# Minibinder design against a bacterial DUF937 domain-containing protein

Target sequence: MGILDGLRSSLLGGAAGQAQSPLAASVLGMLGGGGLGSLVGELRQGGLGKIVESWIGTGQNLPVSAEQLQQALGPKVQALAQQHGLSPDAVSQALSQLLPQLIDHLTPNGQLPQGTGAEQGLAALRSKLGI

Starting binder sequence: HHHHYESAVRDVEDIVWIVLFRWIKLGRFDRREFRAQRRRLKRVARRLERSSRRLSRKVRGIVRAFDRFAARRSERTALRIFDAADRFDAAVNQ

The predicted pose of the binder on its target:
């Protein structure tokens, strides 16, 4: 149960994100319209291929640092920071906690969804999370 | 190992993840959504009863942990849900 192990570790670490709902909604919005595939591609190109494949796969999720995400996703981090009135560091920290969980949940078969599957999975996830 | 129980394992993971992700990461607890996920969990337990009472009992243990969490949201009651889910997963993988 890899996805639950990561969530449990987040709770035990005491650094669980609080009041992250607006940012989480924006991140899910970013994943729509082919954004999930684009994001995975950016992470692979940014040297985080092993990490992102662990999130897509059915095994344990490897952690990612805020610094690694800021390097790989710099423009997206800056855009989210500006949109939410947060520092890039705060956004990168939140992404490091949210992305593994969200991507893992959107890839339940160990593969990126094809066709409209990504949009369907995203819509269902937004509904279940209330965002 | 590809077990008949893969679907039940995925359902339990999804159910637990939705409830705990909302609370841990988003700081939210919605009683309507909680009851919907609790109903899903009870349906998993009923389906498992046909093939394994032992596994069904493990899932009902998760339902009990859910009820304790609904009564008092805390790190301890959340960790008890994780522990109950781990016991179910361990039983499936024996």
């Amino acid at each position: 149960m890899g996805i639950l192990d990561g969530l449990r570790s987040s709770l035990l670490g005491g650094a669980a994100g609080q009041a992250q709902s607006p940012l989480a909604a924006s991140v899910l919005g970013m994943l729509g319209g082919g954004g999930l595939g684009s994001l995975v591609g950016e992470l692979r190109q940014g040297g985080l291929g092993k990490i992102v494949e662990s999130w897509i796969g059915t095994g344990q999720n490897l952690p990612v640092s805020a610094e690694q995400l800021q390097q790989a996703l710099g423009p997206k981090v800056q855009a989210l920071a500006q949109q939410h009135g947060l520092s890039p560091d705060a956004v990168s920290q939140a992404l490091s906690q949210l992305l593994p969980q969200l991507i893992d949940h959107l890839t339940p078969n160990g593969q990126l969804p094809q066709g409209t599957g990504a949009e369907q999975g995203l819509a269902a996830l937004r509904s279940k999370l209330g965002i | 190992h590809h077990h008949h129980y893969e679907s039940a394992v995925r359902d339990v993971e999804d159910i637990v993840w939705i409830v705990l992700f909302r609370w841990i990461k988003l700081g939210r607890f919605d009683r309507r959504e909680f009851r919907a996920q609790r109903r899903r969990l009870k349906r998993v337990a009923r389906r498992l009863e046909r093939s394994s009472r032992r596994l069904s009992r493990k899932v009902r243990g998760i339902v009990r942990a859910f009820d304790r969490f609904a009564a008092r949201r805390s790190e301890r009651t959340a960790l008890r849900i994780f522990d109950a889910a781990d016991r179910f997963d361990a039983a499936v993988n024996q």

All structures and binding effects described here were computed, and would need experiments to confirm them.

## The end of helix 1 and the surrounding contacts

Candidate 1 carried K25->F, near the end of binder helix 1, where the lysine had rested against target L7 and hydrogen-bonded to S10. Computed binding went up, and this became the working design. The phenylalanine lost the hydrogen bond but touched target L7, S10, A15, Q97 and L98. An aromatic ring probably suited this leucine-lined patch better than a charged side chain.

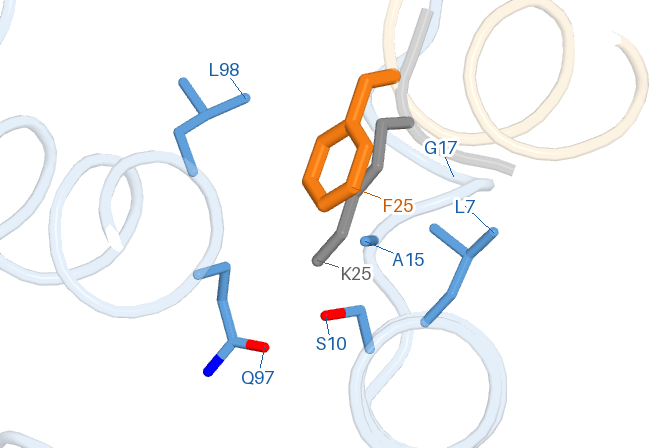
Binder K25->F with target L7, S10, A15, Q97 and L98, showing the old side chain in gray, the new one in orange and target residues in blue. Here and below, any dashes link polar atoms that lie close in one sampled model; the discussion ignores those that don't recur across predictions.

Candidate 2 combined W17->Q, E33->H, L79->S and A85->V. The tryptophan had contacted target I3, L4, L7, H105, L125 and L129 and hydrogen-bonded to Q101. Binder L79 had met target L11 and L12, while A85 grazed the target and E33 had no lasting contact. The candidate was predicted to bind far worse and was dropped. Binder H33 gained a hydrogen bond to the target K128 backbone, but the glutamine lost target Q101, L125 and L129, and the serine hardly reached L11. Lost nonpolar contact was a likely cause, though no substitution was isolated.

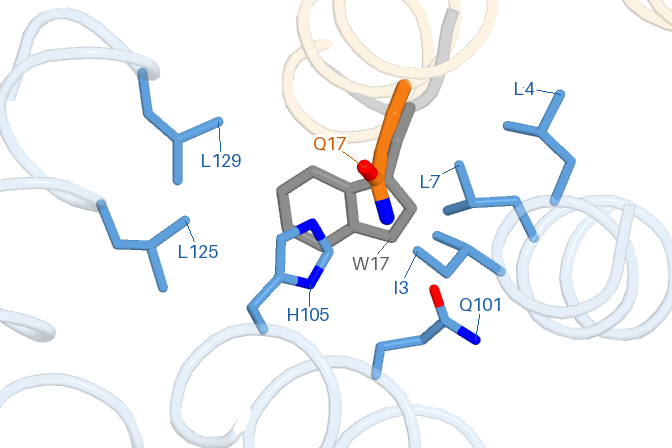
Binder W17->Q among target I3, L4, L7, Q101, H105, L125 and L129.

Candidate 3 made I24->F, replacing an isoleucine that lay against target L7, L11 and A15. It scored below the working design. The new residue touched target S10, L11 and A15 and formed a main-chain hydrogen bond with Q18, but both it and binder F21 lost contact with target L7. Fitting the ring in may have cost more nearby packing than it added.

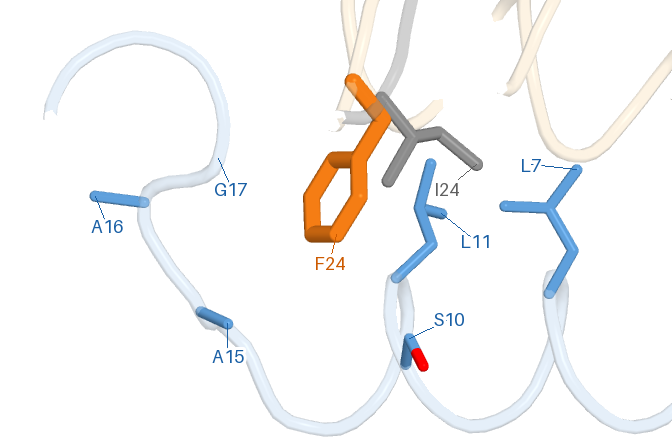
Binder I24->F beside target L7, S10, L11 and A15.

Candidate 4 shortened the same isoleucine with I24->A and was a poorer predicted binder than the working design. Alanine only brushed target L11 and the stretch from A15 to Q18, and binder V12 and E13 lost contacts at the target's N-terminus. A methyl group was probably too small to fill the space.

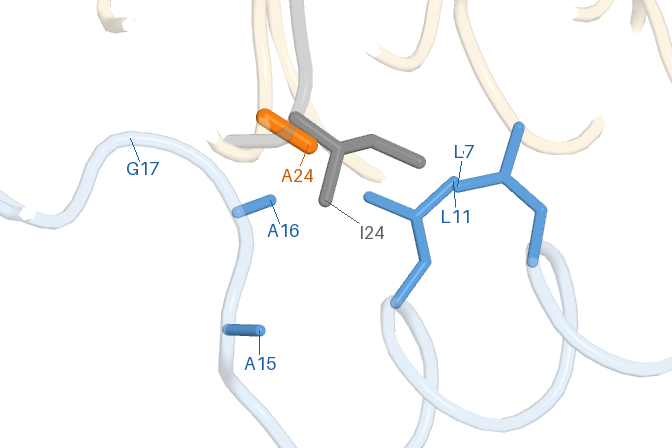
Binder I24->A beside target L7, L11, A15, A16 and G17.

Candidate 5 brought together I24->F, E33->H, E75->V and D89->E. The isoleucine had touched target L7, L11 and A15, binder E75 had met target L11, and binder D89 had met target M1, while E33 had no regular partner. This design was predicted to bind better, and all four substitutions entered the working design. Binder F24 lay against target S10, L11, G14 and G17. Both it and binder W23 made backbone hydrogen bonds to target Q18, and the histidine bonded to the target K128 backbone. Binder V75 and E89 made little or no contact. Since I24->F alone had lowered computed binding, the gain apparently depended on one or more of its companions.

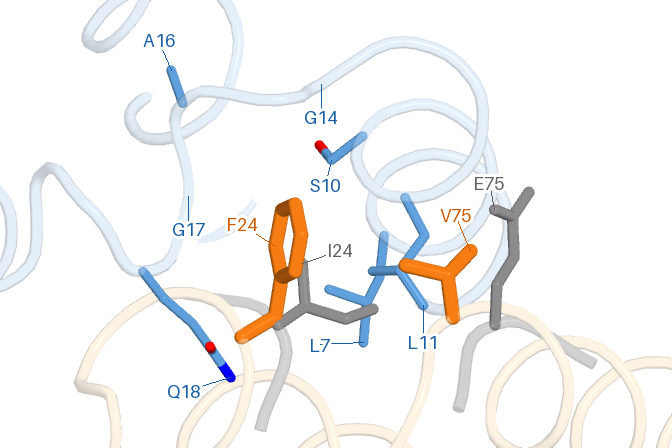
Binder I24->F and E75->V with target L7, S10, L11, G14, G17 and Q18.

Candidate 6 carried F24->L, G27->E, R28->F and D86->R. The phenylalanine had held the contacts just described, the glycine had skimmed target Q18 and S21, the arginine had leaned on I131, and the aspartate had formed a salt bridge with R8. Computed binding went down sharply. The leucine touched target L7, L11, A15 and A16, and the glutamate reached A19 and S21, but the hydrogen bonds to target Q18 and the loop's contact with I131 disappeared. Binder R86 paired with target D5 while sitting near the positive R8. Charge repulsion and the lost backbone bonds may each have contributed.

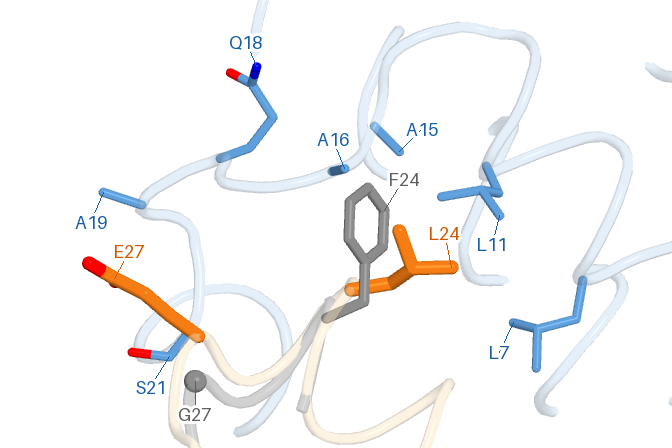
Binder F24->L and G27->E with target L7, L11, Q18, A19 and S21.

Candidate 7 made W23->F, at a residue whose backbone had hydrogen-bonded to target Q18. The substitution was expected to hurt binding and was not kept. The smaller ring found no lasting contact, and neighboring binder F24 lost target S10, G17 and its own bond to Q18. Tryptophan may have helped hold this stretch of the target in position for backbone pairing.

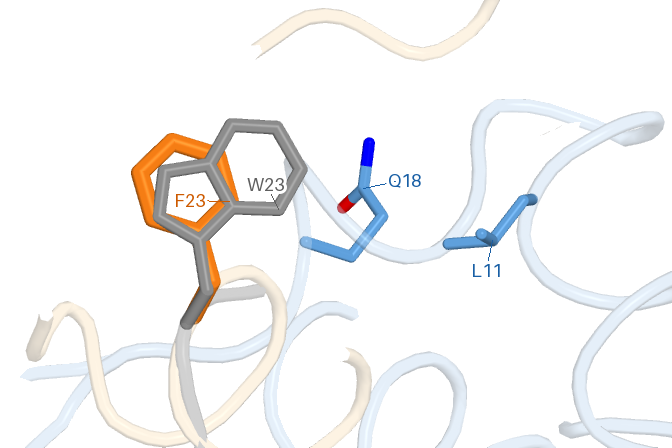
Binder W23->F near target L11 and Q18.

## Helix 4 and the flank at target K128

Candidate 8 introduced A85->V alone in binder helix 4, where alanine had only just reached target L4. It scored above the working design and replaced it. Valine settled against target L4 with no other contacts changing, so its extra methyl groups probably filled a small nonpolar gap. The same substitution had been in candidate 2, where the accompanying changes apparently masked any benefit.

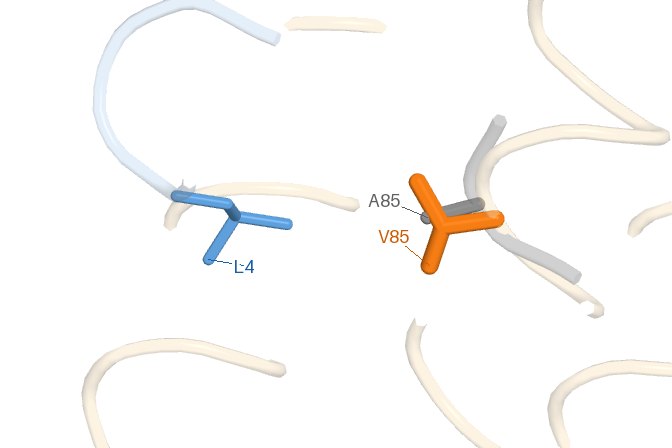
Binder A85->V next to target L4.

Candidate 9 carried I18->L in helix 1, where isoleucine had rested on target K128. Computed binding was essentially unchanged, and isoleucine stayed. Leucine touched both target K128 and L129, but binder D14 lost its salt bridge to K128. The gain and the loss may have cancelled.

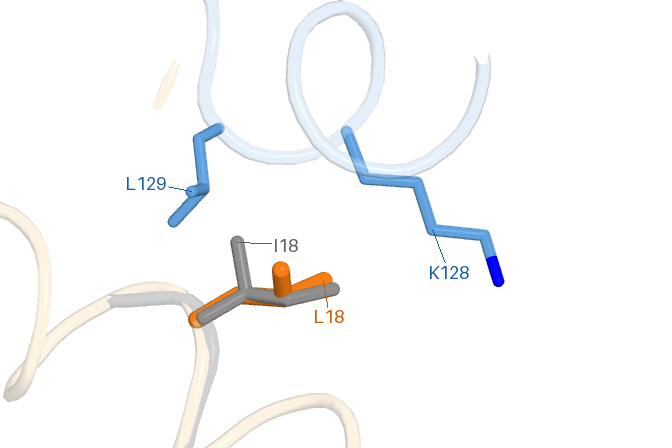
Binder I18->L next to target K128 and L129.

Candidate 10 made L79->M at a helix 4 residue that had contacted target L12. It scored about level with the working design, which kept its leucine. Methionine reached target R8 and L11 as well as L12. The wider contact brought no predicted benefit, perhaps because ordering a flexible side chain has a cost of its own.

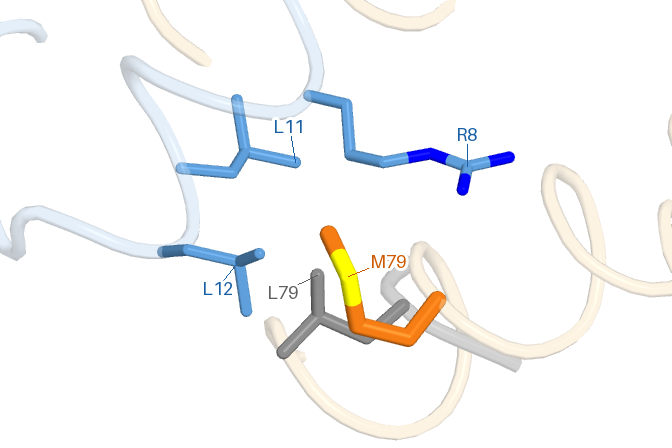
Binder L79->M with target R8, L11 and L12.

## The middle of helix 1 and its neighbors

Candidate 11 combined W17->F, I18->F, F24->L and L26->V. The tryptophan had sat among target I3, L4, L7, L102, H105 and L125 while hydrogen-bonding to Q101. The isoleucine had touched target K128, the phenylalanine residues between S10 and Q18, and the leucine target A24, L129 and I131. The result was a much poorer predicted binder. Binder F17 lost target L4, L102, L125 and the hydrogen bond, binder L24 lacked the bond to target Q18, and the valine made only glancing contact. Binder F18 spread onto target H105, L125 and L129, which apparently could not make up for the smaller side chains elsewhere.

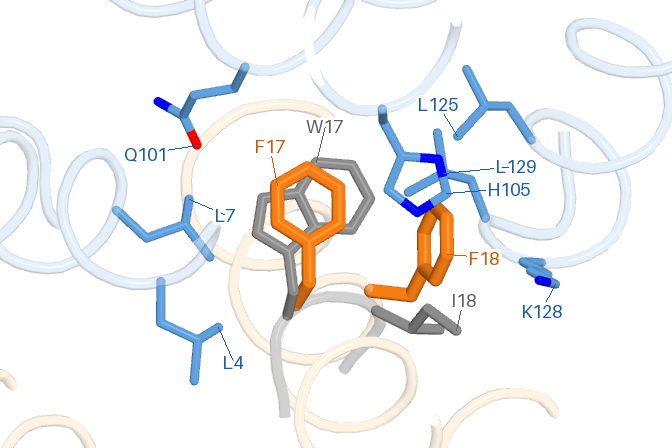
Binder W17->F and I18->F with target L4, L7, Q101, H105, L125, K128 and L129.

Candidate 12 carried W17->Y, W23->Q, F24->Y and E89->V. Binder W17 had occupied the site around target Q101, binder W23 and F24 had bonded to target Q18, and the glutamate had brushed target M1. Computed binding went down by a large margin. Binder Y17 preserved the hydrogen bond to target Q101 but lost L102 and L125. The bonds to target Q18 also went, and neither the glutamine nor the valine held a contact. Keeping the Q101 bond was thus not enough in this combination, possibly because so much surrounding contact was lost.

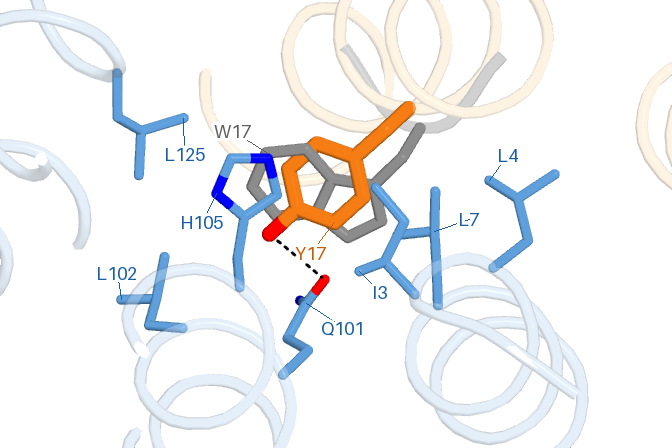
Binder W17->Y among target I3, L4, L7, Q101, L102, H105 and L125.

Candidate 13 made R22->M, replacing an arginine that lay along target L129 and hydrogen-bonded to its backbone. It was predicted to bind worse. Methionine still touched L129 but made no hydrogen bond, and binder L26 lost target L129 and I131. The arginine's bond probably helped hold the target's C-terminal tail against the binder.

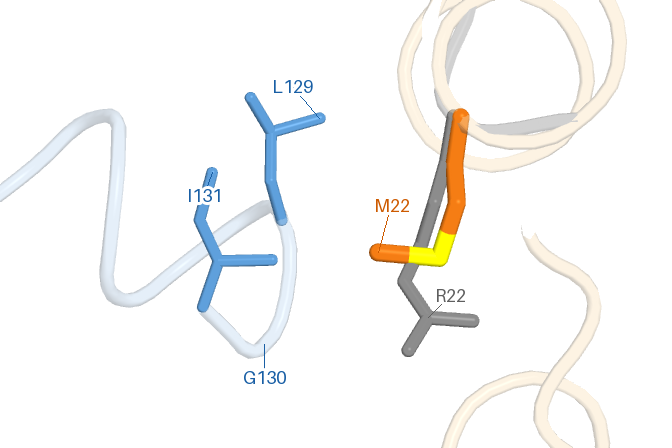
Binder R22->M beside target L129, G130 and I131.

Candidate 14 joined W17->Q, F25->M, L26->I and F82->I. The tryptophan had filled the site around target Q101, and binder F25 had contacted target L7, S10, G17, S21, Q97 and L98. The leucine had met target A24, L129 and I131, and binder F82 had met target L4, L7 and R8. The candidate scored far below the working design. It could not be placed reliably on the target, so no contacts explained the result, although removing three interface aromatics at once was a plausible cause.

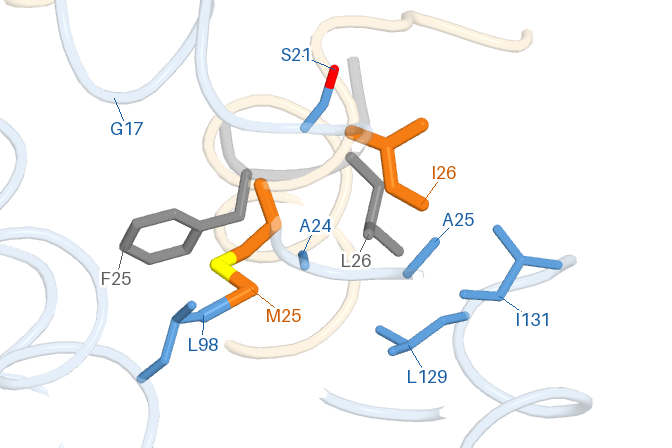
Binder F25->M and L26->I with target G17, S21, A24, L98, L129 and I131.

Candidate 15 carried W17->F, W23->F, R28->S and H33->A. In that order, the old residues had engaged the site around target Q101, target Q18, I131 and the K128 backbone. Together the substitutions were expected to hurt binding greatly. Binder F17 still touched target Q101, H105 and L125 but lost the hydrogen bond along with I3, L4, L7 and L102. The other new residues did not engage the target consistently. The drop may have reflected several losses adding up.

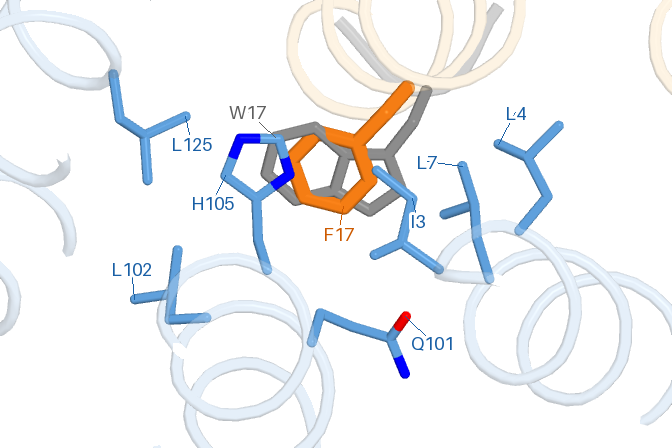
Binder W17->F among target I3, L4, L7, Q101, L102, H105 and L125.

Candidate 16 combined W17->F, R22->F, L79->N and D86->E. The tryptophan and arginine had hydrogen-bonded to target Q101 and L129, the leucine had touched target L12, and the aspartate had paired with R8. It was predicted to bind far worse, and the working design stayed as it was. The modelled arrangement was too uncertain to assign contacts. On chemical grounds, the phenylalanines could not replace either side-chain hydrogen bond, and asparagine was probably a poor partner for a leucine.

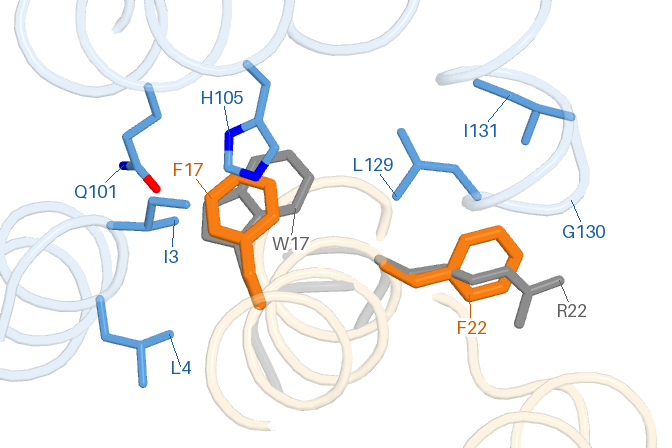
Binder W17->F and R22->F, laid onto the working design's pose, with target I3, L4, Q101, H105, L129 and I131.

## The whole interface

Candidate 8 was the best design overall, carrying I24->F, K25->F, E33->H, E75->V, A85->V and D89->E. It was predicted to bind far better than the starting binder, and its interface was modelled with confidence.

Final binder sequence: HHHHYESAVRDVEDIVWIVLFRWFFLGRFDRRHFRAQRRRLKRVARRLERSSRRLSRKVRGIVRAFDRFAARRSVRTALRIFDAVDRFEAAVNQ

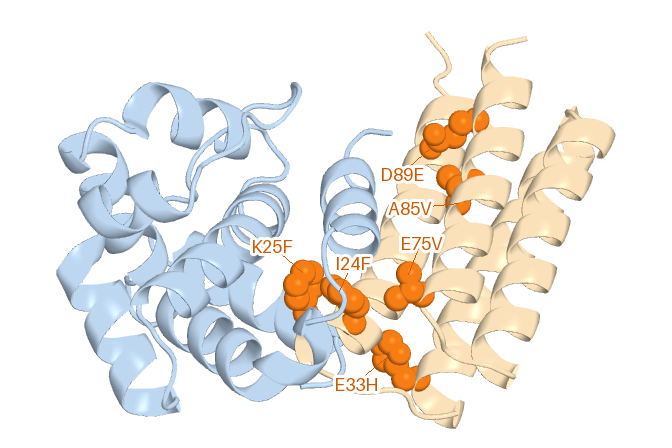
The final complex, with the target in pale blue, the binder in pale orange and side chains that differ from the start as orange spheres.

The predictions favored a large aromatic and aliphatic face on binder helix 1, formed by W17, F21, F24, F25 and L26, against the target's leucine-rich surface. Phenylalanine was preferred to lysine at binder position 25. Position 24 favored more bulk than alanine, but phenylalanine there came out ahead only alongside other substitutions. Binder W17 combined broad nonpolar contact with a hydrogen bond to target Q101, and every candidate lacking it was a far poorer predicted binder, though it was never replaced alone. On helix 4, binder L79, F82 and V85 extended the nonpolar face, with valine preferred to alanine at 85 and methionine tolerated at 79.

Around this core, the favored design kept polar anchors. Binder R22 and H33 bonded to the target backbone at L129 and K128, binder W23 and F24 made backbone bonds to target Q18, and binder D14 and D86 paired with target K128 and R8. Single substitutions directly supported keeping binder R22 and W23. Overall, the predictions argued against shrinking the interface aromatics, making nonpolar contacts polar, or giving up these hydrogen bonds for extra nonpolar contact.